Side-chain replacements in a nanobody against a SET domain methyltransferase

A phenylalanine on a strand, among charged neighbours, is the most distinctive residue of this site on a SET domain-containing protein-lysine N-methyltransferase. All structures and effects here are computational: a predicted interface, rather than an assay, decides each outcome.

Target sequence: MIKTFVKKSHIHNFGIFAGQDIPVGTRIIEYTGELIDKKEEARREKQNEKIGITYIFDVNDRYSIDAAIGGNNSKYINHSCDPNCDAERFKNRVFLYSNKFIPKGNELTVDYAFDSKEPLEVCHCGSPKCRGFINEI

Starting nanobody sequence: QVQLQESGGGLVQAGGSLRLSCAASGSDIRIASAGWYRQAPGKEREFVAAITRRGNIEYADSVKGRFTISRDNAKNTVYLQMNSLKPEDTAVYYCAVNDILSDGEKYWGQGTQVTVSS

In silico complex, binder last:
């Protein structure tokens, strides 16, 4: 098991961090939670917007995972335009894999890659390669 | 259970080339990441190269510019093209893969010998 911990993030709110050095291509953690369909996702996202917190992670055309119940440290994963992790999807499950070497103590990030048709979300990842928005442009 | 079949090793003169292959098989296998490692006599196993499903690649400094890792996701096969081989590249080369549905454990091949003569 790869060690991770949660603390305040310089990107956004809380984040998940490497508890050990992580070689490239390592399975770090599964994004666990409740498997929900797109209609239920839309209903929950309206409520989540009111409270400003969402733990819903897109899986495929039919399903998403809501980590609000049954989630783990991965629910705190933040966005970066130059991430160190990839989300790998298979059989309605999501796994975070390193896409480069990650030193102990570094924050784990993925590219959320919001649809360009969604409302624009300004990116504060701090990367020199930042595209300015979480959305695909 | 994942089974790995390595091939392509052998004896080669310094400056020559070899191409290693590693084919993975098993039910419900989907390789998330794969790599090559090597172990010379009397030394610990060392990292050579790795490739993720999305094509992110890392090489050990000692092989950069000489070795190329690649993968064919449809065939669950990983390749290592080794050019400009040196006697210090002599080792048993091991393929290692992470299957998406496994508990994060690597599956290892039995190894293939590469011998580079001066």
């Amino acid at each position: 098991m790869i060690k991770t911990f949660v603390k305040k993030s310089h990107i956004h709110n809380f984040g998940i961090f490497a508890g050990q050095d992580i070689p490239v291509g390592t399975r770090i953690i599964e994004y666990t939670g409740e498997l929900i369909d797109k209609k239920e996702e839309a209903r929950r996202e309206k409520q989540n917007e009111k409270i400003g917190i969402t733990y819903i992670f897109d899986v495929n055309d039919r399903y998403s995972i809501d980590a609000a119940i049954g989630g783990n440290n991965s629910k705190y994963i933040n966005h970066s335009c130059d991430p160190n992790c990839d989300a790998e999807r298979f059989k309605n499950r999501v796994f975070l894999y390193s896409n480069k070497f990650i030193p102990k103590g570094n924050e784990l990030t993925v590219d959320y890659a919001f649809d360009s048709k969604e409302p624009l979300e300004v990116c504060h990842c701090g990367s020199p390669k930042c595209r300015g928005f979480i959305n695909e442009i | 259970q994942v089974q790995l079949q390595e091939s392509g090793g052998g004896l080669v003169q310094a400056g020559g080339s070899l191409r290693l292959s590693c084919a993975a098989s098993g039910s419900d296998i989907r390789i998330a990441s794969a790599g090559w490692y090597r172990q010379a006599p009397g030394k610990e196993r060392e990292f050579v190269a790795a490739i993720t499903r999305r094509g992110n690649i890392e090489y050990a400094d000692s092989v950069k510019g000489r070795f190329t890792i690649s993968r064919d996701n449809a065939k669950n096969t990983v390749y290592l093209q080794m050019n400009s081989l040196k006697p210090e590249d002599t080792a048993v080369y091991y393929c290692a893969v992470n299957d998406i549905l496994s508990d994060g454990e690597k599956y290892w091949g039995q190894g293939t010998q590469v011998t580079v003569s001066s």

Numbering is sequential along each chain and follows no antibody scheme. The site combines the target's strand residues Asp86 to Phe90, Phe95 and Tyr97 with loops around Val24 to Arg27 and Asn99 to Phe101. Each mutant is built on and compared with the template, the best design so far. Replaced residues are always the binder's, and the residues they contact are the target's.

The first mutant combines Arg30→Asn in CDR1 with Ile100→Leu, Leu101→Phe and Asp103→Leu in CDR3. Arg30 contacts the target's Phe90 and Arg89 backbone, Ile100 and Leu101 cover Phe90 and Phe95, and Asp103 grazes Arg27. Predicted affinity falls. No reliable pose emerges, so the cause cannot be located.

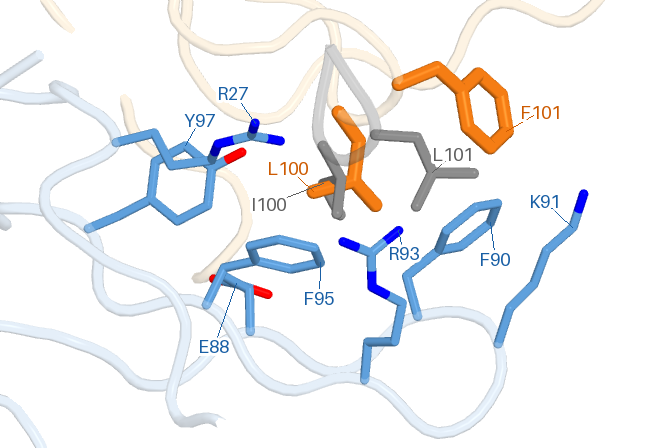
Ile100→Leu and Leu101→Phe near target Phe90 and Phe95, with old side chains gray, new ones orange and target residues blue. The close-ups each come from a single predicted structure, whose polar contacts are dashed; the text counts only contacts that most of the models share.

The next carries Arg30→Gln, Ser33→Gly, Asn98→Leu and Leu101→Trp. Besides the two Phe90 contacts, this alters Ser33, which hydrogen-bonds to the target's Gly25 backbone, and Asn98, which brushes Gly25 and Tyr97. It underperforms in silico. Its placement is uncertain, though losing the serine hydroxyl may contribute.

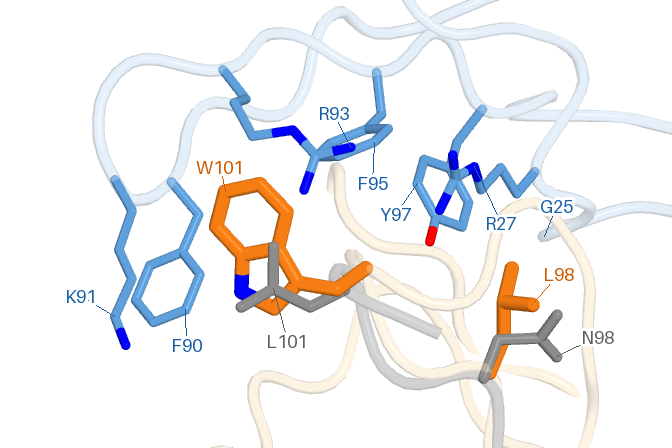
Leu101→Trp and Asn98→Leu, laid onto the template's pose, near target Gly25, Phe90 and Tyr97.

Asp99→Ser changes a CDR3 residue that only skims the target's Tyr97. The replacement is predicted to weaken binding. The model settles on no pose, and so marginal a contact does not explain why.

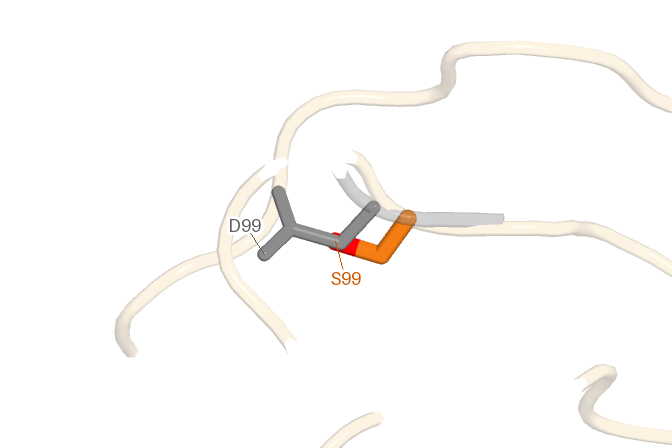
Asp99→Ser, with no target residue close enough to be drawn.

Arg54→His is paired with Asp99→Tyr. In CDR2, Arg54 lies against the target's Asp86, bonds to the Ala87 backbone and forms a salt bridge with Glu88. Predicted affinity drops, and the pose is unresolved. Shorter and mostly neutral, histidine probably suits this acidic patch less well, although position 99 could also be responsible.

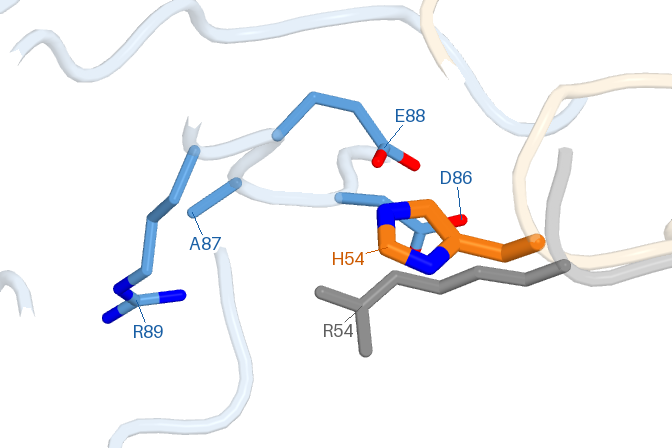
Arg54→His, laid onto the template's pose, beside target Asp86 to Arg89.

Ala32→Phe and Arg53→Ser replace residues resting on the target's Tyr97 and Glu88, respectively. Predicted affinity is essentially unchanged, and the template stays. Phe32 reaches both Glu88 and Tyr97 while Ser53 makes no lasting contact, so a gain and a loss may cancel.

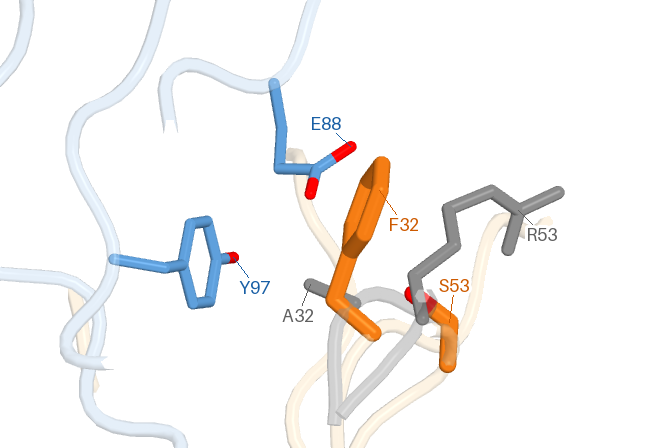
Ala32→Phe and Arg53→Ser beside target Glu88 and Tyr97.

Arg30→Trp, Asn98→Asp, Asp99→Ser and Ile100→Val come together. Arg30 and Ile100 both meet the target's Phe90, while Asn98 and Asp99 lie at the fringe of Tyr97. This mutant outperforms in silico and becomes the template. Trp30 rests on Phe90 and hydrogen-bonds to Glu88, Asp98 forms a salt bridge with Arg27 and a hydrogen bond to Tyr97, and Val100 adds Tyr97 to its contacts. The indole and the complementary charge are plausible contributors, but neither is isolated here. Ser99, unfavorable alone, is carried forward with its backbone bonded to Arg27.

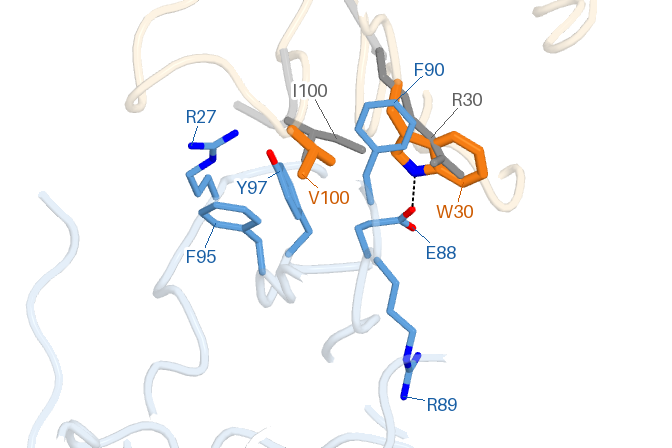
Ile100→Val and Arg30→Trp near target Arg27, Glu88, Phe90 and Tyr97.

Ala32→Leu and Leu101→Phe follow. Ala32 now touches the target's Glu88 and Tyr97, and Leu101 touches Phe90 and Lys91. Predicted affinity rises, and both replacements are kept. Leu32 extends to Arg27, Phe101 lies against Phe90, and the binder's Phe47 and Thr52 pick up Val24 and Tyr97. Closer nonpolar packing may outweigh the lost Arg54 salt bridge to Glu88 and the lost Asp98 contacts with Tyr97.

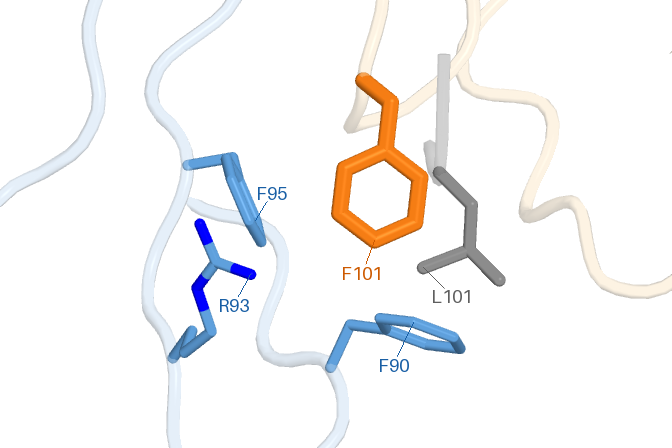
Leu101→Phe near target Phe90, Arg93 and Phe95, with the old binder laid onto the new pose.

Ser33→Thr and Ser102→Arg alter serines bonded to the target's Gly25 and Arg27, the latter through the binder's backbone. The pair is predicted to weaken binding greatly. No dependable pose results; threonine may crowd Gly25, or the new arginine may repel Arg27.

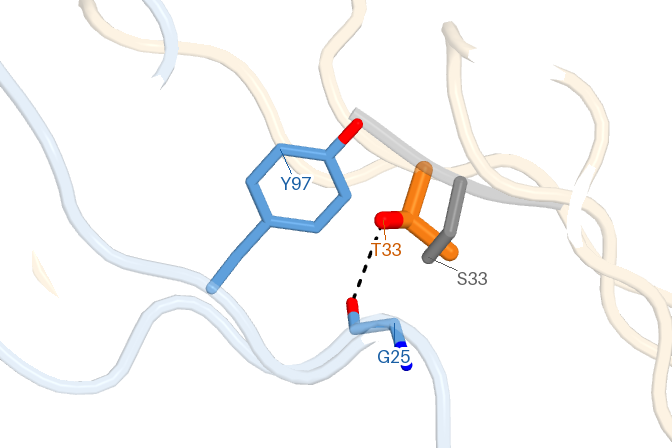
Ser33→Thr beside target Gly25 and Tyr97.

Ala34→Met changes a CDR1 residue with no steady contact with the target. Predicted affinity increases, and Met34 joins the template. It makes no steady contact either, so the interface does not explain the gain; methionine may support the loop from within the nanobody.

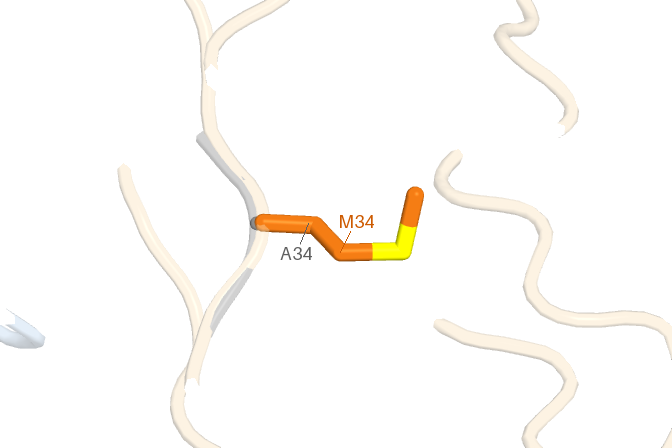
Ala34→Met, with no target residue within drawing range.

Asn56→Tyr accompanies Asp98→Asn. Asn56 touches the target's Asn99, and Asp98 by now lies along Gly25 and Thr26, bonded to the Arg27 backbone. The mutant underperforms in silico. Tyr56 keeps its contact, but Asn98 bonds to Gly25 instead, and the binder's Thr52 leaves Tyr97. A carboxylate may be the better partner for the Arg27 backbone, though the tyrosine could share the cost.

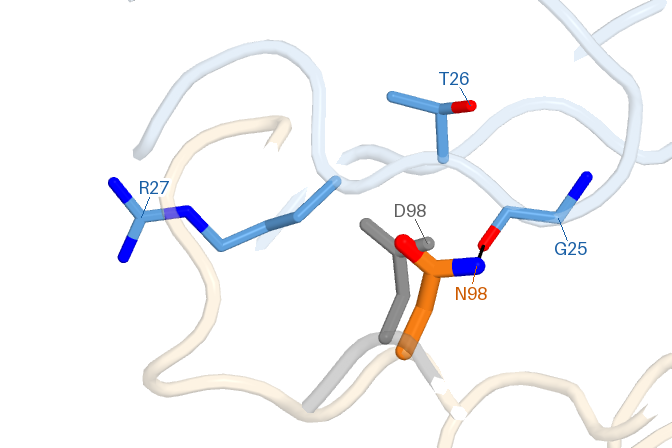
Asp98→Asn beside target Gly25, Thr26 and Arg27.

Another mutant joins Asn56→Arg, Val100→Leu, Phe101→Val and Asp103→Ser. The old residues contact the target's Asn99, Phe90 with Phe95, Phe90, and Met1, respectively. Predicted affinity falls steeply. Arg56 gains a salt bridge with Asp86 and Leu100 keeps its contacts, but Val101 leaves Phe90 and Ser103 trades Met1 for the Arg27 backbone. The new ion pair apparently cannot offset these losses.

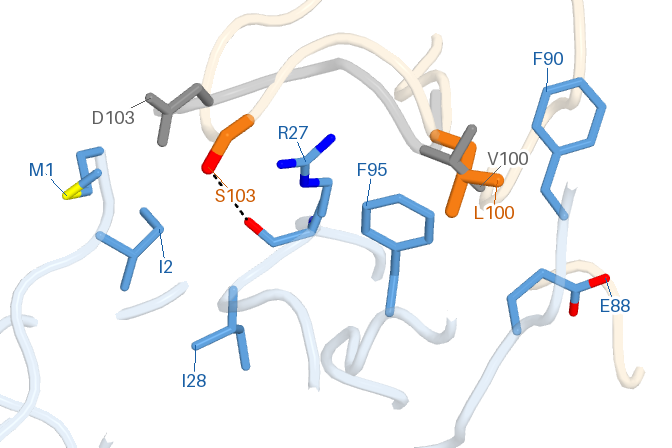
Val100→Leu and Asp103→Ser near target Met1, Arg27, Phe90 and Phe95.

Trp30→Arg, Leu32→Ala, Phe101→Glu and Ser102→Thr replace residues that together engage the target's Arg27, Glu88, Phe90 and Tyr97. The combination underperforms badly in silico. The binder cannot be placed reliably, plausibly because so much nonpolar surface is removed.

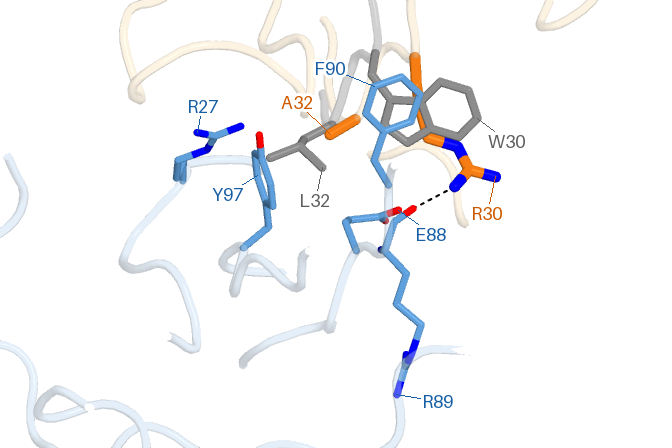
Trp30→Arg and Leu32→Ala near target Arg27, Glu88, Phe90 and Tyr97.

Trp30→Arg alone removes the indole from the target's Glu88 and Phe90. Predicted affinity falls sharply, and again the pose is undefined. Arginine served in the starting design, but this template evidently depends on tryptophan, probably because it offers both a broad ring and a hydrogen-bond donor.

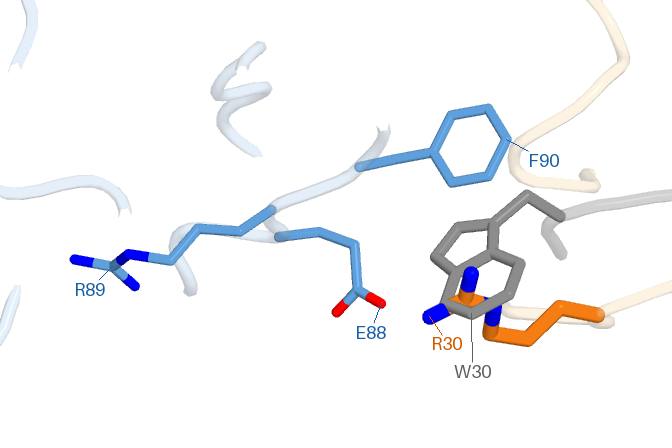
Trp30→Arg beside target Glu88, Arg89 and Phe90.

Leu32→Tyr, Ala50→Val, Arg54→Asn and Ser102→Tyr are combined. Leu32 sits among the target's Arg27, Glu88 and Tyr97, Ala50 grazes Val24, Arg54 now pairs with Asp86, and Ser102 bonds to Arg27. Binding is predicted to weaken severely. Without a trustworthy pose, added bulk and lost charge both remain possible causes.

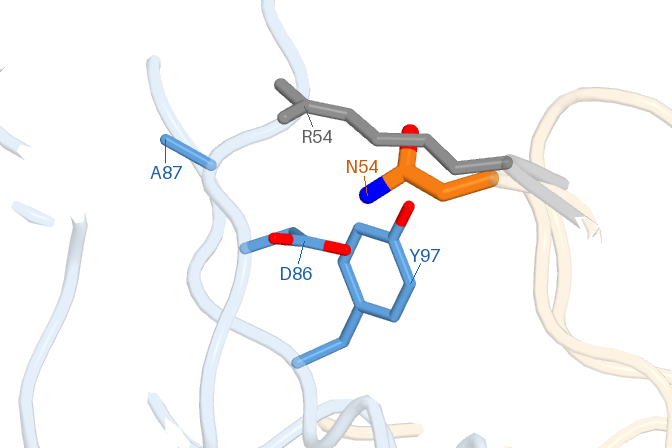
Arg54→Asn, laid onto the template's pose, near target Asp86, Ala87 and Tyr97.

Gly104→Tyr adds a side chain where CDR3 just reaches the target's Met1 and Ile2. Predicted affinity drops by a wide margin. Tyr104 contacts Met1, but the binder's Asp103 loses its packing and backbone hydrogen bond there, and Arg53 loses packing against Glu88. The loop may need glycine's small size or flexibility.

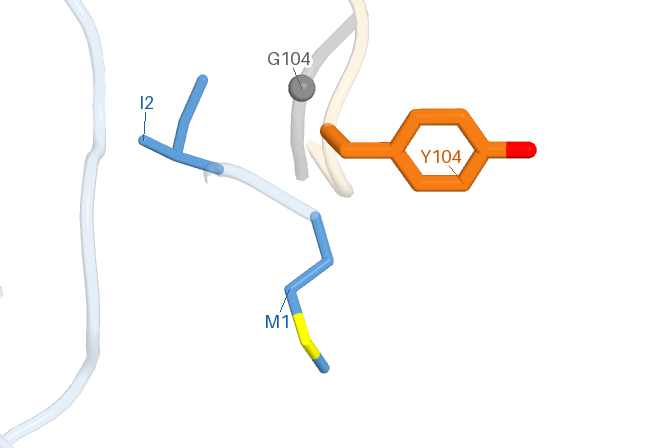
Gly104→Tyr beside target Met1 and Ile2.

Arg53→Glu comes with Val100→Ile. Arg53 now forms a salt bridge with the target's Glu88, and Val100 covers Phe90 and Phe95. The mutant strongly underperforms in silico. Glu53 bonds to Tyr97 but sits near the like-charged Glu88; Ile100 keeps its contacts and adds Glu88, while the binder's Asp98 loses its bond to Arg27. Charge repulsion is a likely cause, although it is not tested separately.

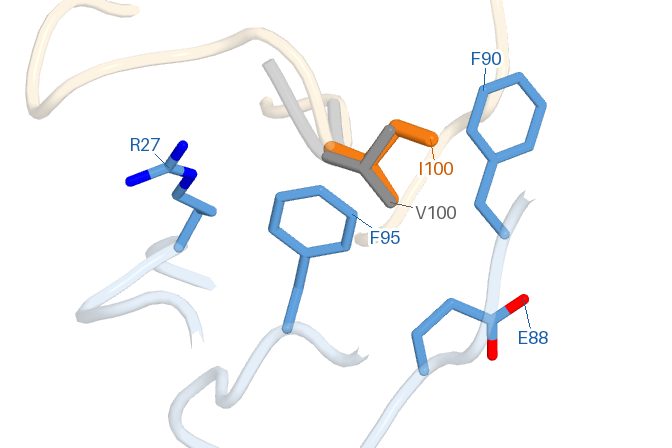
Val100→Ile near target Arg27, Glu88, Phe90 and Phe95.

Trp30→Ile, Val100→Ile, Ser102→Asp and Lys106→Trp change two contacts with the target's Phe90, a residue bonded to Arg27, and a lysine that skims Val24 and Thr26. Predicted affinity is far lower. No convincing pose forms, consistent with a need for Trp30, though any of the four may contribute.

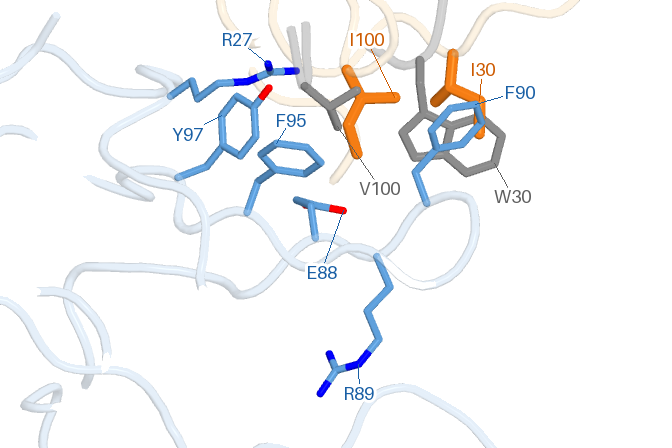
Val100→Ile and Trp30→Ile near target Glu88, Phe90 and Phe95.

The best design is the template completed by Ala34→Met, which also carries Arg30→Trp, Ala32→Leu, Asn98→Asp, Asp99→Ser, Ile100→Val and Leu101→Phe. It far outperforms the starting nanobody in silico, with a confidently modelled interface.

Final sequence: QVQLQESGGGLVQAGGSLRLSCAASGSDIWILSMGWYRQAPGKEREFVAAITRRGNIEYADSVKGRFTISRDNAKNTVYLQMNSLKPEDTAVYYCAVDSVFSDGEKYWGQGTQVTVSS

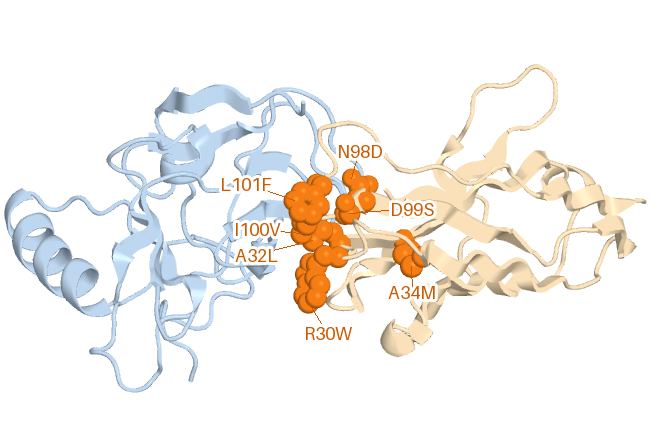
The final complex, with the target pale blue, the binder pale orange and side chains that differ from the start as orange spheres.

The predictions favor nonpolar cover for the target's Phe90 and Phe95, from binder Trp30, Val100 and Phe101, with Leu32 against Tyr97. Tryptophan at 30, which also bonds to Glu88, has the most direct support among these. The target's acidic Asp86 and Glu88 suit arginines at binder positions 53 and 54. Its Gly25 to Arg27 loop suits small hydrogen-bonding partners, namely Ser33, Asp98 and Ser102, while Asp103 holds Met1. Methionine is favored at binder position 34 despite making no steady contact. The predictions argue against removing the aromatic rings around Phe90, placing an acid beside Glu88, enlarging the two serines or putting a bulky residue at Gly104, although most of these inferences rest on mutants with several replacements.